# Nanobody mutations against a CobQ/CobB/MinD/ParA domain protein

The target was a CobQ/CobB/MinD/ParA nucleotide binding domain-containing protein from Sphingomonadales.

Target sequence: MAVILCHSPKGGTGTTFLAAQLALAFADRNRDVTVISTAMNDSLPLHLALPPAVTLPDLEGQAEDAVMVQGIDLRNCARAPRDPDFVPMLQDAGLLSPASERVLIIDVPSGERGLAQRLLPFASLHLCALTPAPDCVALLPQFHEELGEGALDQTLFLVNCLDETRRLARHTTAFLRELFGANLIGRVRQDESVVEALAMLQTLGRYAPSSAALADVTEIAEHVLLRLAAQAELAPQPAPAQQPQTGDIAPAGKSRAA

Starting nanobody, numbered sequentially along the chain: QVQLQESGGGLVQAGDSLRLSCAASGRTFSIHYMGWFRQAPGKEREFVAGIAVGNGSAHYADFVKGRFTISRDNVKNTVYLQMNSLKPEDTAVYYCAATDKQYVVSWRSSDWYWGQGTQVTVSS

All structures and binding outcomes here came from computational prediction rather than experiment.

## Y33G and V105N

This mutant ranked far lower than the starting nanobody, the initial baseline, and was discarded. In CDR1, Tyr33 had rested against target Met68 and hydrogen-bonded to the backbone of Gln70 and Gly71, while Val105 in CDR3 had met target Val54. Glycine removed the ring and asparagine made a hydrophobic contact polar. Either could explain why no reliable pose emerged.

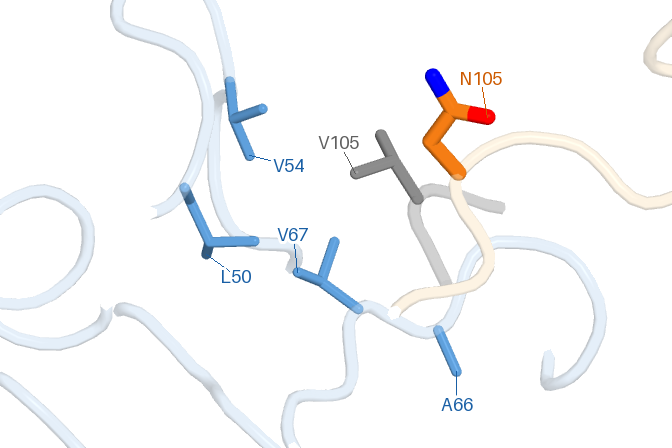
V105N overlaid on the earlier pose near target Leu50, Val54 and Val67, with the old side chain gray, the new one orange and target residues blue. The close-ups each come from a single predicted structure, whose polar contacts are dashed; only those that persist from model to model count as bonds in the text.

## S57R

S57R brought a predicted gain and became the baseline. In CDR2, Ser57 had touched target Gly71 and hydrogen-bonded to its backbone. The longer, positive arginine formed a salt bridge with target Asp32 instead. That pairing probably outweighed the nearby positive charge of target Arg102 and the contacts that binder Asn55 and Ser106 lost as the pose shifted.

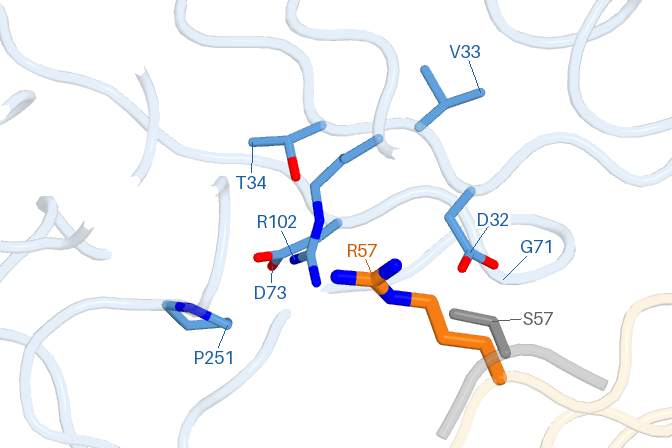
S57R with target Asp32, Gly71, Asp73 and Arg102.

## A52L, R57L and Q102L

Predicted binding was much weaker, and the baseline stayed. Leucine could not replace the salt bridge from Arg57 to target Asp32, and it added bulk at CDR2 position 52, where alanine had only grazed target Gly71. In CDR3, Gln102 had made a backbone hydrogen bond with target Gln70 and also contacted Arg206. With no dependable pose, the three effects could not be separated.

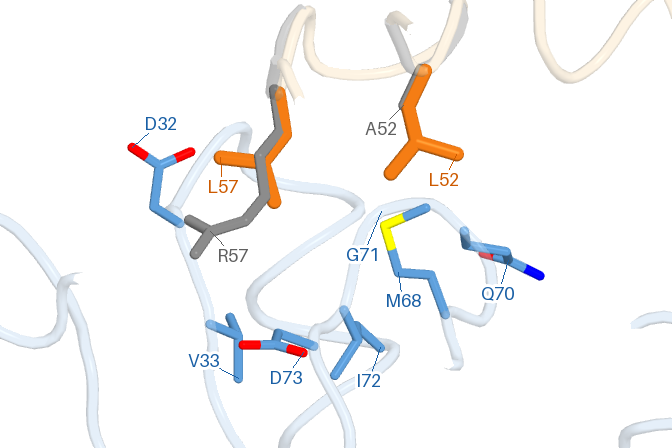
R57L and A52L overlaid on the earlier pose near target Asp32, Gly71 and Asp73.

## H59W and R108E

This pair was superior by the score, and both mutations were kept. In CDR2, His59 had contacted target Met68, whereas the larger tryptophan also covered Ala63 and Ala66. In CDR3, Glu108 still leaned against target Glu64 but gave up the salt bridges Arg108 had made with Glu64 and Asp65.

The pose moved, restoring contacts from binder Asn55 to target Asn30 and Arg31. Broader hydrophobic coverage was a more plausible source of the gain than the charge reversal, although neither was tested alone.

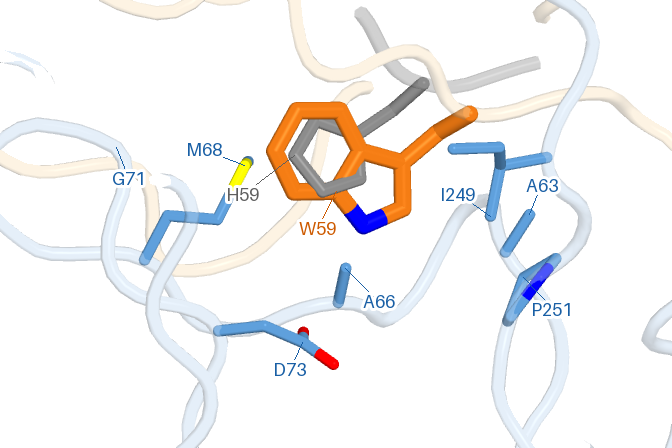
H59W with target Ala63, Ala66 and Met68.

## T99N, Q102T and V104I

The modelled interaction got stronger, making this CDR3 triple mutant the baseline. Position 99 had no steady target contact before or after. Thr102 kept the backbone hydrogen bond to target Gln70, and Ile104 kept both the backbone bond and the packing with target Met68. Isoleucine may have filled that space better, but the contacts did not explain the gain. Binder Tyr33 even lost its packing against target Gly71 as the pose shifted.

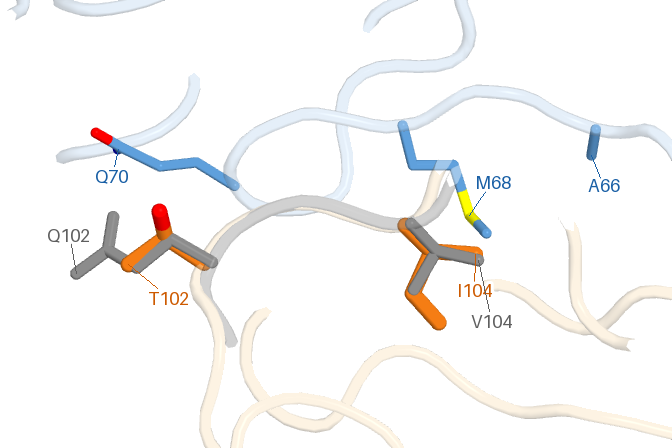
V104I and Q102T with target Ala66, Met68 and Gln70.

## N55D and R57F

These CDR2 mutations caused a large predicted loss and were dropped. Asn55 had touched target Asn30 and hydrogen-bonded to the Gly71 backbone. By this stage, Arg57 had salt bridges with target Asp32, Asp73 and Asp248, plus a hydrogen bond to Thr34. Phenylalanine could supply none of those bonds, and aspartate put negative charge near an acidic patch. Both may have contributed to the lack of a credible pose.

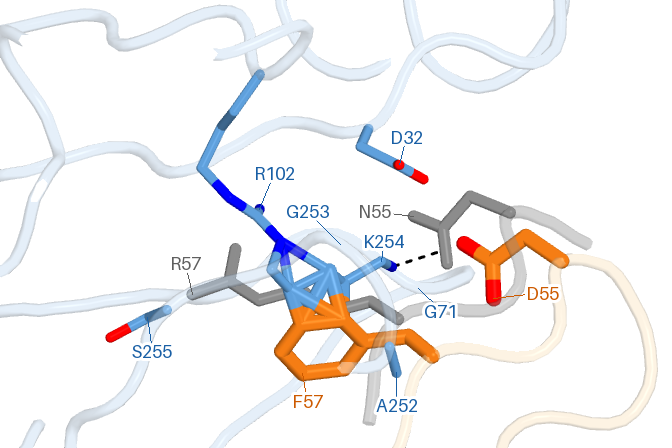
R57F and N55D with target Asp32, Gly71 and Arg102.

## N55R

On its own, N55R ranked far below the baseline and was not kept. No trustworthy pose remained to show what replaced the asparagine's contacts with target Asn30 and Gly71. Since arginine had helped at position 57, the result suggested that position 55 needed a compact, neutral hydrogen-bonding group more than it needed positive charge.

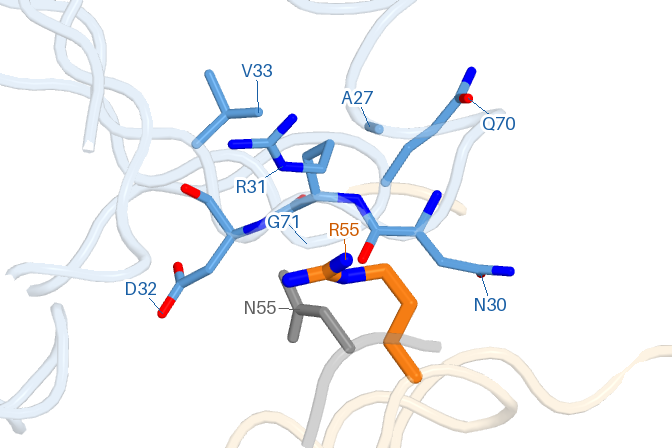
N55R with target Asn30, Arg31, Asp32 and Gly71.

## T102L and Y103G

The mutant was far inferior by the score, leaving the baseline in place. In CDR3, Tyr103 had lain against target Leu50, Pro51 and Val69, a hydrophobic patch that glycine could not cover. Leucine could in principle have kept the backbone bond from position 102 to target Gln70. Losing the ring therefore seemed the likelier cause, but the pose was too uncertain to tell.

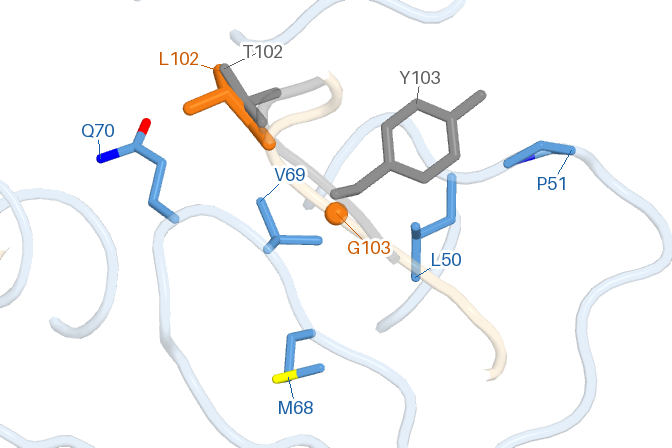
T102L and Y103G overlaid on the earlier pose near target Leu50, Pro51, Val69 and Gln70.

## V105Y and E108V

The modelled interaction became much weaker, so neither mutation was retained. Tyr105 still reached target Val54, as valine had, but the pose shifted and neighboring binder Tyr103 lost contact with target Pro51. Val108 removed a like-charge pairing with target Glu64, yet only brushed the residue that Glu108 had rested against. The bulky ring at 105 may have displaced CDR3, though the shorter side chain at 108 could also have mattered.

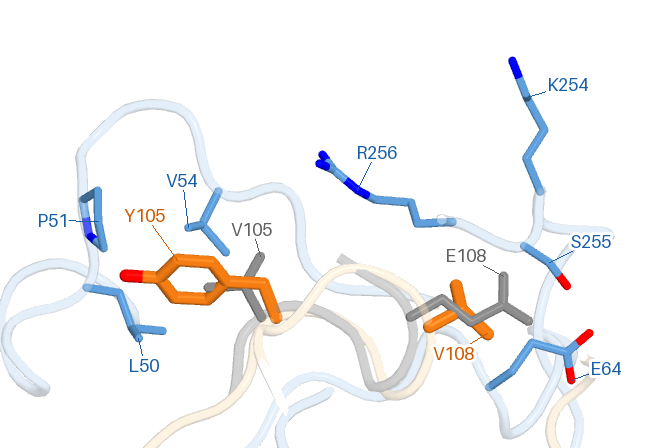
V105Y and E108V with target Pro51, Val54 and Glu64.

## A52S and G54Y

This CDR2 pair ranked higher and replaced the baseline. Ser52, like alanine, made only marginal contact with target Gly71. Gly54 had merely skimmed target Asn30, whereas tyrosine settled against Gln70 and Gly71 in an adjusted pose. A flat ring suits the exposed backbone around a glycine, so this added surface was the likelier contributor, although it was not isolated.

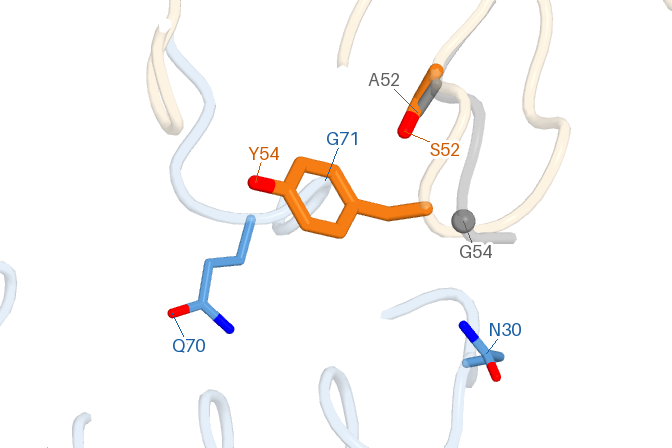
G54Y and A52S with target Asn30, Gln70 and Gly71.

## S106R

Predicted binding was essentially unchanged, and the baseline kept its serine. This CDR3 residue had hydrogen-bonded to the backbone of target Glu64. Arginine traded that bond for packing and a salt bridge with Asp65, while preserving the backbone bond to Ala66. Binder Val105 and Trp107 gained contacts, but Glu108 lost its packing against Glu64. The exchanges apparently cancelled out.

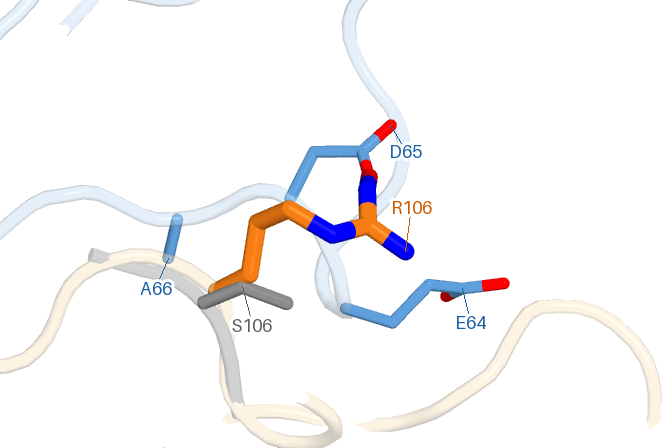
S106R with target Glu64, Asp65 and Ala66.

## Y54L and R57K

A large predicted loss ruled out this pair. Leu54 barely reached target Asn30 and Gln70, giving up the tyrosine's close fit against Gln70 and Gly71. Lys57 kept the salt bridges to target Asp32 and Asp73 but lacked arginine's hydrogen bond to Thr34. As the pose shifted, binder Asn55 lost its bond to Gly71 and Trp59 left Asp73. Preserving the charge was not enough, perhaps because ring shape and arginine's broader hydrogen bonding also counted.

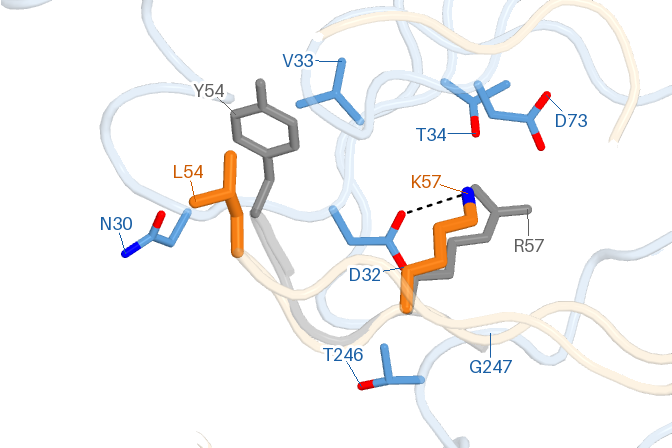
R57K and Y54L with target Asn30, Asp32, Thr34 and Asp73, with the old binder overlaid on the new pose.

## Y54G, R57S and E108R

Restoring these three starting residues made predicted binding far weaker, and the baseline stood. Gly54 lost the ring's contacts with target Gln70 and Gly71. Ser57 hydrogen-bonded to target Asp32 but could not replace the salt bridges to Asp32 and Asp73. Arg108 regained its bridges to target Glu64 and Asp65 and added a hydrogen bond to Gln62, which apparently did not compensate for the losses in CDR2.

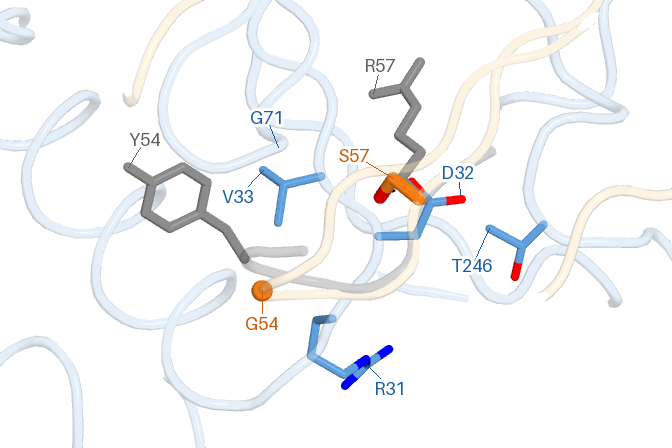
R57S and Y54G with target Arg31, Asp32 and Gly71, with the old binder overlaid on the new pose.

## S52I, N55D and W107F

This mutant fell far down the ranking and was set aside. In CDR3, Trp107 had nestled against target Glu64 and Met68 and made a backbone bond with Glu64. Phenylalanine offered less surface there. Isoleucine may have crowded position 52 beside target Gly71, and Asp55 put negative charge where asparagine had touched target Asp32. No convincing pose emerged to distinguish these explanations.

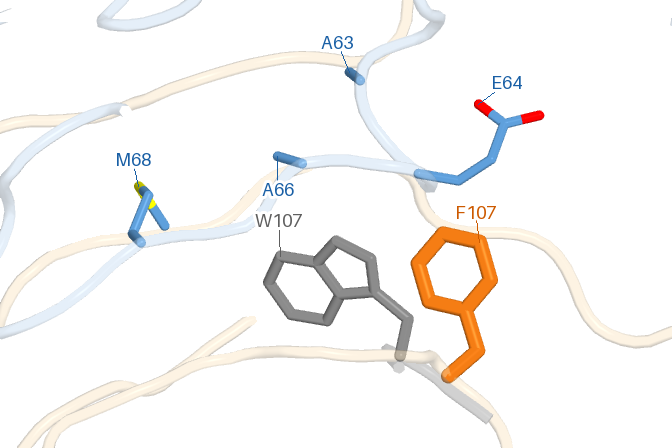
W107F with target Ala63, Glu64, Ala66 and Met68.

## The best design and what the target favors

The best design carried A52S, G54Y, S57R, H59W, T99N, Q102T, V104I and R108E. It ranked far above the start, with a confidently predicted interface.

Final sequence: QVQLQESGGGLVQAGDSLRLSCAASGRTFSIHYMGWFRQAPGKEREFVAGISVYNGRAWYADFVKGRFTISRDNVKNTVYLQMNSLKPEDTAVYYCAANDKTYIVSWESSDWYWGQGTQVTVSS

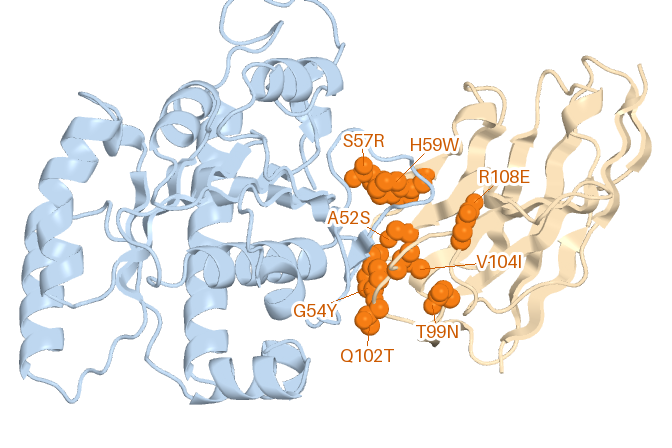
The final complex, with the target pale blue, the binder pale orange and side chains that differ from the start as orange spheres.

The predictions favored a binder whose CDR3 backbone, at positions 102, 104, 106 and 107, hydrogen-bonded along the target from Glu64 to Gln70. Binder Tyr33, Trp59, Ile104 and Trp107 surrounded target Met68 with aromatic and hydrophobic surface. Tyr103 covered target Leu50 and Val69, the compact Val105 met Val54, and framework Phe47 lay against Ala63 and Glu64.

In CDR2, the predictions favored arginine at 57 for target Asp32, Thr34 and Asp73, neutral asparagine at 55, an aromatic ring at 54 and a small residue at 52. Only the preferences at 55 and 57 had support from single mutations. Salt bridges from 106 or 108 to target Glu64 and Asp65 appeared dispensable.

The changes to avoid, going by these predictions and mostly on evidence from combined mutations, were charge at 55, replacing Arg57, bulk at 52, leucine at 102, a polar or large residue at 105, and shrinking or removing the rings at 33, 54, 103 and 107.